The target is a PTS EIIA type-1 domain-containing protein from Lactiplantibacillus, possibly a single domain of it: MFKLSAPVRGHHVTLSNDSALLLAIHPTDLAIYAPLNGEIVALTSNSARIIGLDGQLYRLALTDPNGNFEWQVRIGDSVSPISLLGTLRQNLSKAAIVTCEQISVQATKVEHQSYAFNY

Our starting binder is a nanobody: EVQLVESGGGLVQAGGSLRLSCVASGIIKNTFAMAWYRQPPGNERDWVATIIYDRTFYADSVKGRFTVSRDNAKNTLYLQMNSLEPEDTATYYCWDNDRRIWGQGTLVTVSS

Structure prediction before any mutation:
């Protein structure tokens, strides 16, 4: 049974069983790690999508108008909870919230040649 | 194209209440995250409150006094502000995190 690892050090927010979010963290550190074993299938300035070994699609997201992820991984990379995905760019804001959610129950392979914007 | 329009600002005495609205124009489906910010006169924009799906987050200065909510059917974000203090005087801005756009702002003035 897979369990999500915290992608960033910080203050965890208690979530209800009915929440669409699997975790929510007010970050206190800049280093971002993968929340599970999987493969990077999409990257934007404020999100990453990962297909887990369970075949499900996960989204790691940042909510902060002044913050971005600065990625050190690429689409197609295999990752694990010890994999540094990148860092939060800019000073930590009290507003910053890092979340992870499962967005679909499907296994989707990354097509060759991906562009910078969402696909 | 999506635009955000805030309303509900005005002049209120300390201890009073106001409800702000932010209506999104255009076609929007299931906005993931939205927030309220405020800019006091002569200062930087400060975070007030965030809503992500059904979960709410608040700055310490407004906890217990302000409540953020939304009606997804109406594409409207709300901020209920109670027990207002002069330090709450600011222009309040709506932020759509999915589209990374700001509204135009609505002025709230709290008189002592």
């Amino acid at each position: 049974m897979f369990k999500l690892s915290a992608p960033v050090r910080g203050h965890h927010v208690t979530l209800s069983n009915d929440s669409a979010l699997l975790l929510a963290i007010h970050p206190t550190d800049l280093a971002i790690y993968a929340p599970l074993n999987g493969e990077i299938v999409a990257l934007t300035s404020n999100s990453a999508r990962i297909i887990g070994l369970d075949g499900q699609l996960y989204r790691l997201a940042l909510t902060d108008p002044n913050g971005n992820f600065e990625w050190q991984v690429r689409i197609g990379d295999s990752v694990s909870p010890i994999s540094l995905l990148g860092t939060l760019r800019q000073n930590l804001s009290k507003a910053a919230i890092v979340t992870c959610e499962q967005i679909s129950v499907q296994a989707t392979k990354v097509e060759h040649q991906s562009y910078a914007f969402n696909y | 194209e999506v635009q955000l329009v805030e309303s509900g600002g005005g002049l209120v005495q300390a201890g009073g209440s106001l409800r702000l609205s932010c209506v999104a124009s255009g076609i929007i489906k299931n906005t993931f995250a939205m927030a309220w910010y405020r800019q006091p006169p002569g200062n930087e924009r400060d975070w007030v409150a965030t809503i992500i799906y059904d979960r709410t987050f608040y700055a310490d200065s407004v906890k217990g006094r302000f409540t953020v909510s939304r009606d997804n059917a109406k594409n409207t974000l709300y901020l209920q502000m109670n027990s207002l203090e002069p330090e709450d005087t600011a222009t309040y801005y709506c932020w759509d995190n999915d589209r990374r756009i700001w509204g135009q702002g609505t002025l709230v003035t709290v008189s002592s």

The site combines strands and loops. Target strands supply Ala61, Thr63, Ile97 and Glu101, while loops contribute Val13, Leu15, Leu21 and the stretch from Asp64 to Asn68. The nanobody's CDR1 and CDR2 loops cover the region around target Leu21, Thr63 and Ile97, and CDR3 joins framework aromatics around target Pro65. Numbering runs sequentially along each chain, without an antibody scheme. Every structure and outcome here is computed, and none is measured in an assay.

Each step modifies the parent sequence, meaning the best design so far. We begin with F32D+R100H. Binder Phe32 rests against target Leu21 and Ala61, and binder Arg100 hydrogen-bonds to target Asn68 and the Pro65 backbone. The variant is predicted to bind far worse, and no reliable pose emerges. A charge beside nonpolar residues and a shorter hydrogen-bond donor could both contribute.

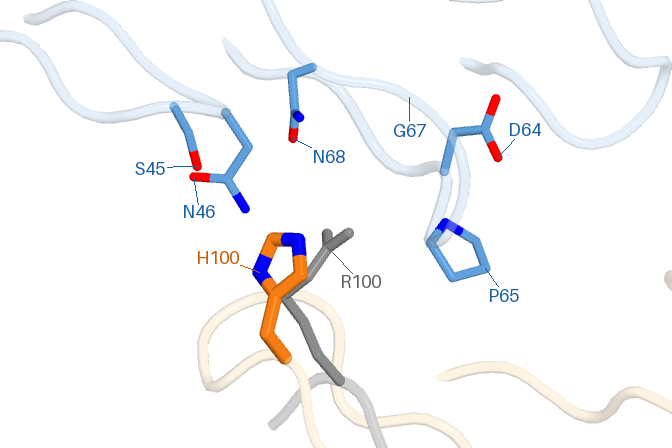
R100H is shown with the old side chain gray, the new one orange, and target residues including Pro65 and Asn68 blue. In every panel, a dashed line is a polar contact in that particular model; the description keeps to bonds found in a majority of the models.

R100S alone replaces the same arginine, the one reaching target Pro65 and Asn68. This is predicted to weaken binding. Serine makes no lasting contact with the target, probably because it is too short to reach that loop.

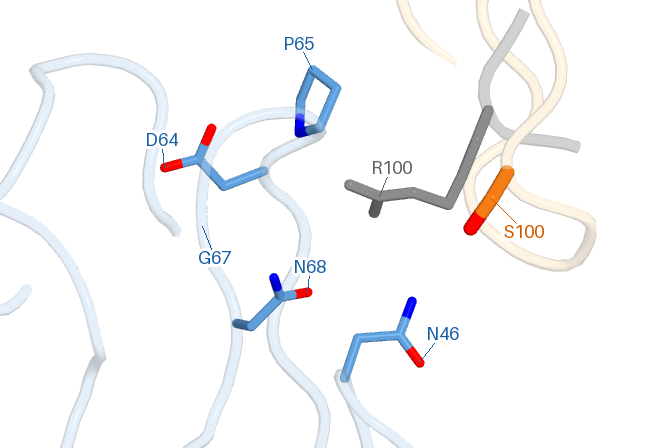
R100S appears beside target Pro65, Gly67 and Asn68.

Now consider D54Q+F57I, in CDR2. Binder Asp54 only grazes target Asp18 and Ser19, whereas binder Phe57 lies against target Val13 and Ile97. The result is a much poorer predicted binder, with no dependable placement. The lost ring is the more obvious suspect, though this pair cannot separate the two changes.

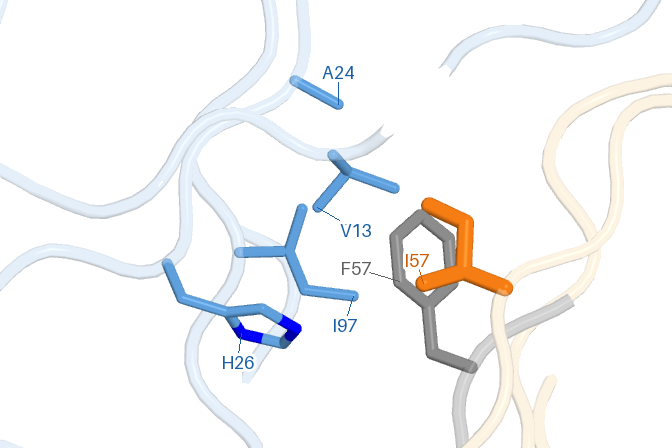
F57I is drawn with target Val13, Ala24, His26 and Ile97.

F57D+R100K alters both the ring on target Val13 and Ile97 and the arginine bonded to target Pro65 and Asn68. It is predicted to impair binding severely, leaving the pose uncertain. Lysine preserves the positive charge, but aspartate would probably be costly to bury against a hydrophobic patch.

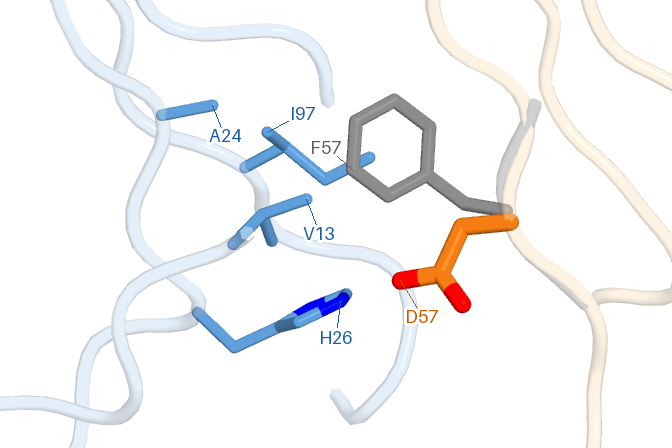
F57D, laid onto the parent's pose, is shown near target Val13 and Ile97.

The next step takes F57I by itself, again replacing the ring that meets target Val13 and Ile97. It is predicted to bind far worse, with no trustworthy pose. So this change needs no help from D54Q to do damage. Isoleucine is hydrophobic too, which suggests that the patch needs the reach or flat face of phenylalanine.

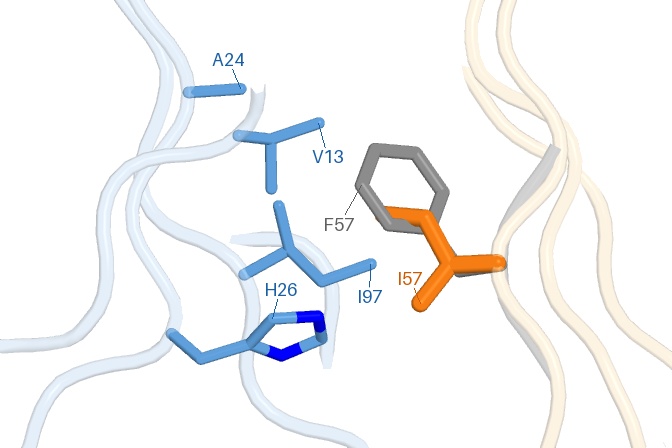
F57I is overlaid on the parent's pose beside target Val13, Ala24 and Ile97.

With I52F, we turn to a binder side chain nestled among target Leu21, Thr63 and Ile97. Predicted binding weakens sharply, and the nanobody has no well-defined position. A plausible reading is that a rigid ring crowds a space that isoleucine already fills.

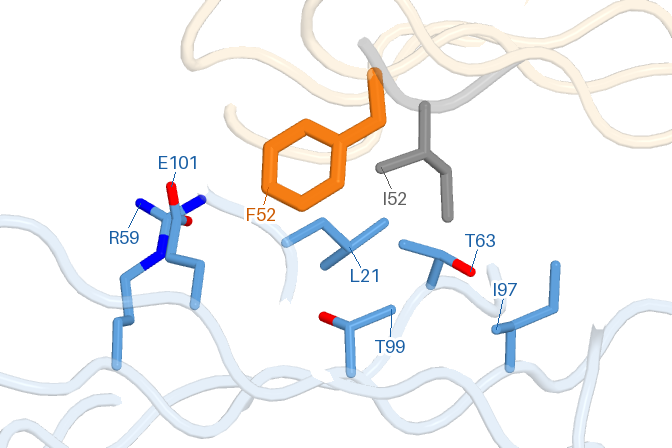
I52F sits among target Leu21, Thr63 and Ile97.

T50V+I52Q changes that same isoleucine along with binder Thr50, which also touches target Ile97. The pair is predicted to bind much worse. The pose shifts, with Val50 contacting target Thr63 and Gln52 hydrogen-bonding to it. Meanwhile binder Trp47 loses target Lys94, and binder Tyr53 loses target Ala20 and Leu21. The new hydrogen bond apparently cannot repay the lost packing.

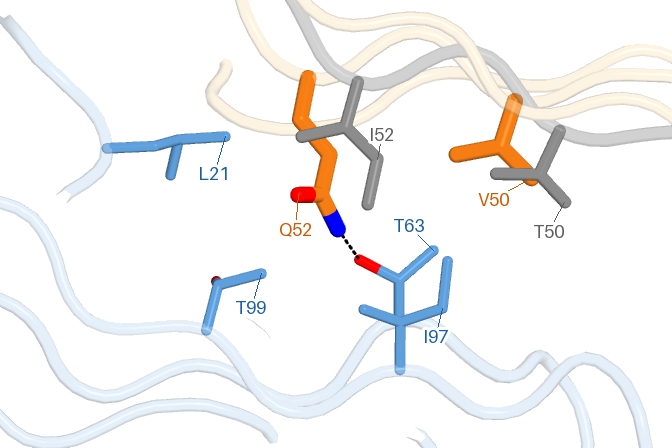
T50V+I52Q is shown with target Leu21, Thr63, Ile97 and Thr99.

In D54Y+W95S, the outgoing aspartate brushes target Asp18 and Ser19, and the outgoing CDR3 tryptophan presses on target Pro65. This makes a far poorer predicted binder, without a convincing pose. Aromatic rings pack well against proline, so losing the tryptophan may be expensive, although the added tyrosine could also interfere.

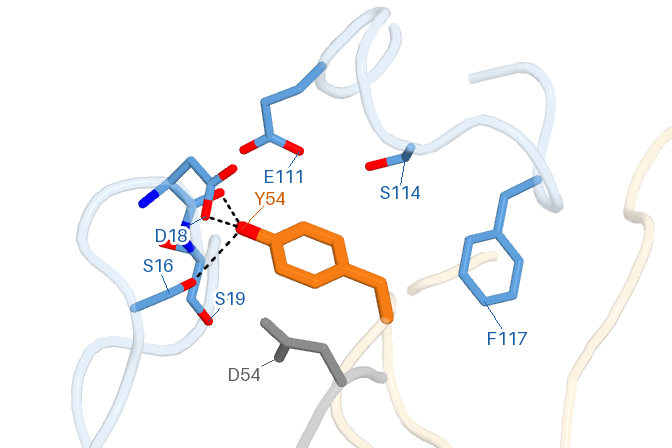
D54Y appears near target Ser16, Asp18 and Ser19.

D54W changes only that aspartate at the fringe of target Asp18 and Ser19. It is predicted to impair binding. Tryptophan finds no stable partner on the target, so its bulk seems to buy nothing, but the contacts do not really explain the decline.

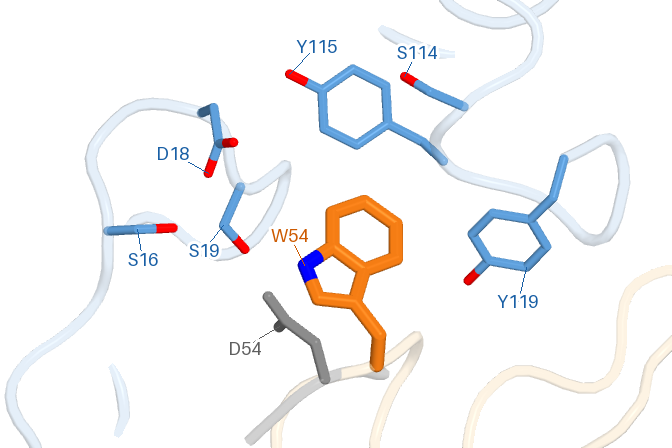
D54W is drawn with target residues including Ser16, Asp18 and Ser19.

F57N+W95H exchanges the binder's ring on target Val13 and Ile97 and its tryptophan on target Pro65. Binding is predicted to be much weaker, and no pose can be trusted. Both replacements are smaller and more polar, so packing probably suffers in two places at once.

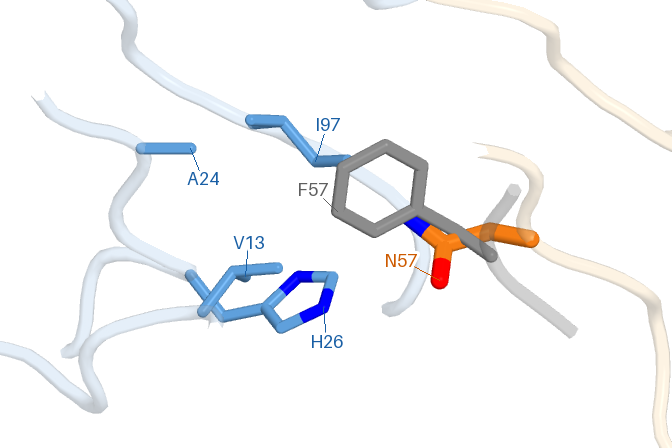
F57N is seen with target Val13, Ala24, His26 and Ile97.

What about F57L, which offers leucine to target Val13 and Ile97 in place of the ring? This variant is predicted to bind far worse, and its placement is unresolved. With leucine and isoleucine each tested alone, the likely lesson is that aromatic shape matters here beyond simple hydrophobicity.

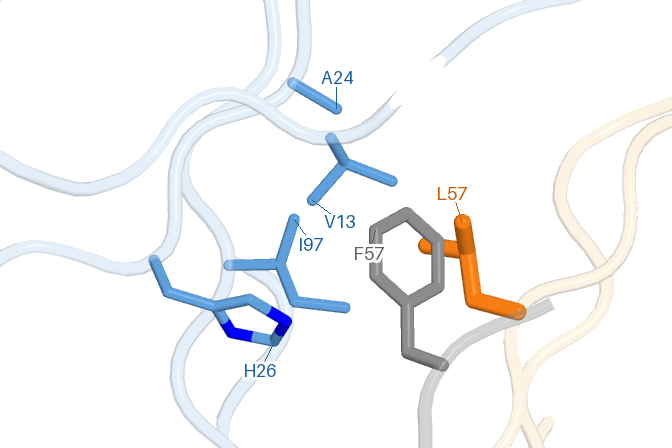
F57L is superimposed on the parent's pose near target Val13 and Ile97.

A33Q+R100H involves binder Ala33, which touches target Thr63, and the arginine bonded to target Pro65 and Asn68. The combination is a poorer predicted binder. In a shifted pose, Gln33 hydrogen-bonds to target Thr99 and His100 to target Asn46. Binder Ile52 also gains target Thr99, and binder Asp98 forms a salt bridge with target Arg59. However, binder Phe32, Thr50 and Arg55 lose target Ala61, Ile97 and the Thr14 backbone, respectively. Perhaps the larger glutamine pushes the nanobody into a less favorable fit, though its effect is not isolated.

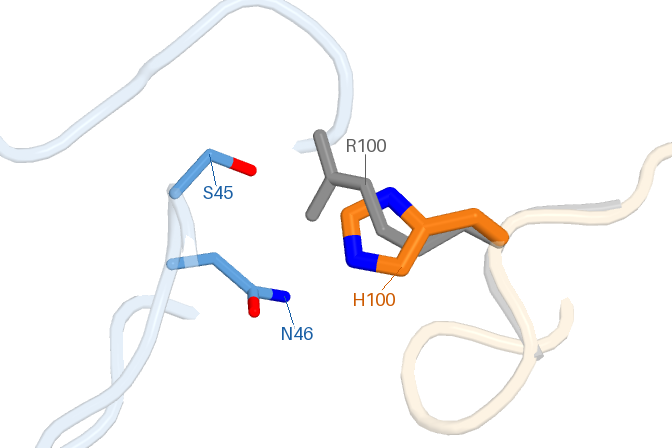
R100H is shown by target Ser45 and Asn46, with the old binder laid onto the new pose.

Next comes Y53T+D54S. Binder Tyr53 contacts target Ala20 and Leu21 and hydrogen-bonds to Glu101, while binder Asp54 skims target Asp18 and Ser19. The pair is predicted to improve binding, and it replaces the starting design as the parent sequence. Thr53 only lightly meets target Leu21, and Ser54 has no steady partner. The gains lie elsewhere: binder Asp60 forms a salt bridge with target Lys94, the binder's Asn97 backbone bonds to target Asn46, and binder Arg100 bonds to the target's Gly67 backbone. Smaller side chains may let the whole nanobody settle better, but neither change can claim that alone.

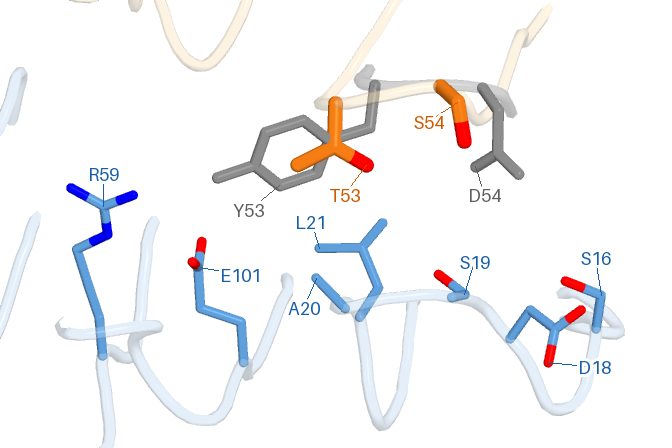
Y53T+D54S appears with target Asp18, Ser19, Ala20, Leu21 and Glu101.

In N30G+R55P, binder Asn30 has no regular target contact, while binder Arg55 lies on target Leu15 and hydrogen-bonds to the Thr14 backbone. This is a better predicted binder, so both changes carry forward. Gly30 stays unengaged, and Pro55 sits against target Leu15 and Leu21, although binder Asp60 loses its salt bridge. The added hydrophobic contact may help, as might altered loop geometry from either change.

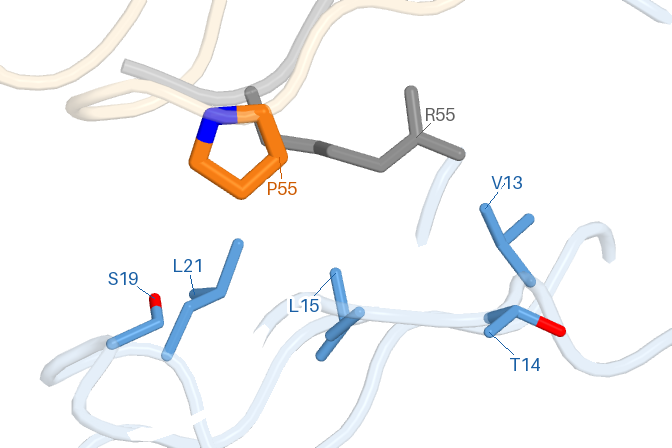
R55P is drawn beside target Thr14, Leu15 and Leu21.

F32L+F57R acts on two binder rings. In this parent, Phe32 touches target Leu21, Arg59, Ala61 and Glu101, and Phe57 touches target Val13, Ala24 and Ile97. The step is predicted to weaken binding greatly and yields no reliable pose. Arginine probably suits the nonpolar patch poorly, and we cannot tell what the leucine contributes.

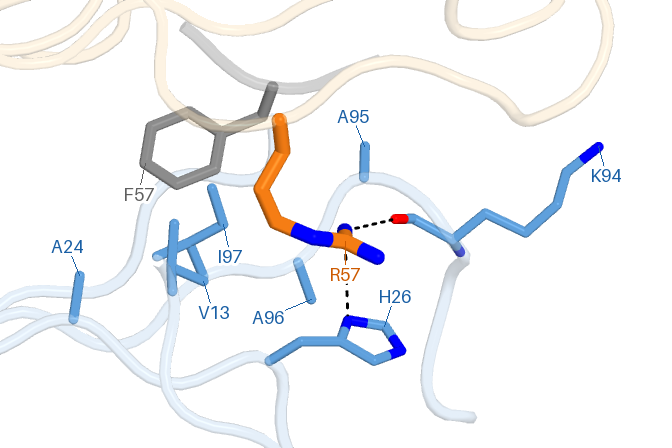
F57R is shown among target Val13, Ala24, His26 and Ile97.

I52V+P55L changes the isoleucine on target Leu21, Thr63 and Ile97 and the proline on target Leu15 and Leu21. The variant is predicted to bind much worse. Leu55 keeps both leucine contacts, but Val52 retains only target Leu21, and binder Phe57 loses target Ala24. That points toward valine underfilling the space, without clearing the other change.

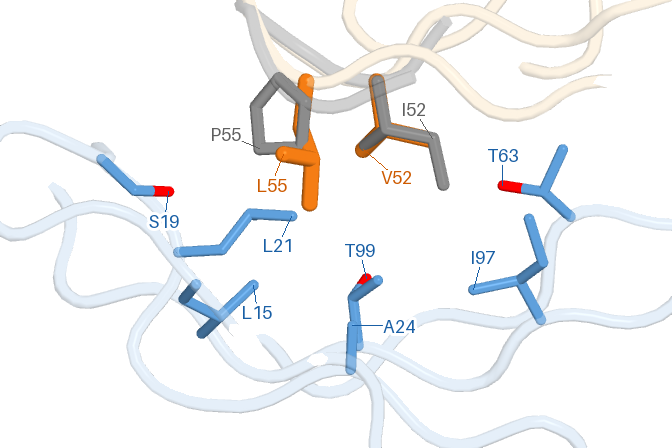
I52V+P55L is seen with target Leu15, Leu21, Thr63 and Ile97.

P55Q replaces just the proline resting on target Leu15 and Leu21. It is predicted to strengthen binding and gives us a new parent sequence. Gln55 still contacts both leucines, and it adds hydrogen bonds to target Ser19 and to the side chain and backbone of Ser16. Glutamine seems to suit this mixed surface, with methylenes for the leucines and an amide for the serines.

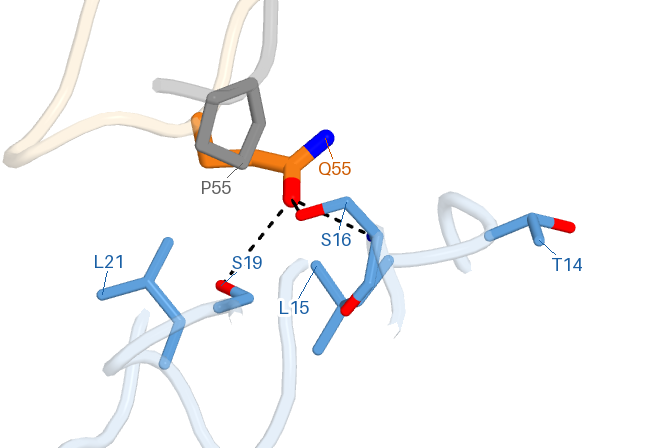
P55Q appears with target Leu15, Ser16, Ser19 and Leu21.

G30S adds a small side chain at a CDR1 position with no persistent target contact. Predicted binding is essentially unchanged, so the parent sequence keeps glycine. Serine does not engage the target either, which probably explains the indifference.

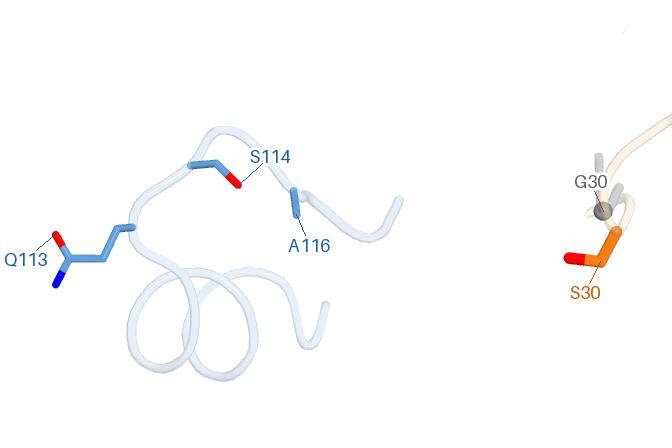
G30S is drawn with target Gln113, Ser114 and Ala116.

The best design overall carries N30G+Y53T+D54S+R55Q, has a confidently modelled interface, and is predicted to bind far better than the start: EVQLVESGGGLVQAGGSLRLSCVASGIIKGTFAMAWYRQPPGNERDWVATIITSQTFYADSVKGRFTVSRDNAKNTLYLQMNSLEPEDTATYYCWDNDRRIWGQGTLVTVSS

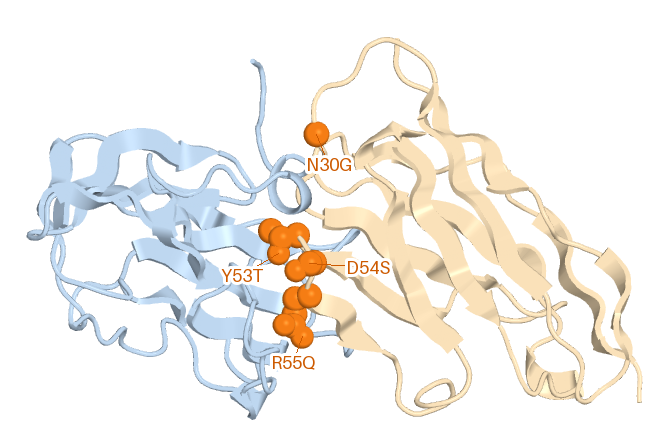
The final complex shows the target in pale blue and the binder in pale orange, with side chains that differ from the start as orange spheres.

So what does this target want? The predictions favor a closely fitted hydrophobic center. Binder position 57 should keep phenylalanine over target Val13, Ala24 and Ile97, and position 52 should keep isoleucine among target Leu21, Thr63 and Ile97. Binder Phe32, Ala33 and Thr50 also look worth retaining, although they are changed only in pairs.

Around target Pro65, the favored design keeps binder Tyr37, Trp95 and Trp102, none of them tested alone, with the long Arg100 bonding to the target loop's backbone. At the serine-bearing edge, the predictions favor glutamine at binder position 55, which combines packing with hydrogen bonds, next to a small polar pair at 53 and 54. Binder position 30 accepts glycine or serine.

They argue against aliphatic replacements at binder position 57, and probably polar or charged ones too, against a ring at 52 or a bulky aromatic at 54, and against shortening Arg100. New hydrogen bonds appear most useful when the surrounding packing stays intact.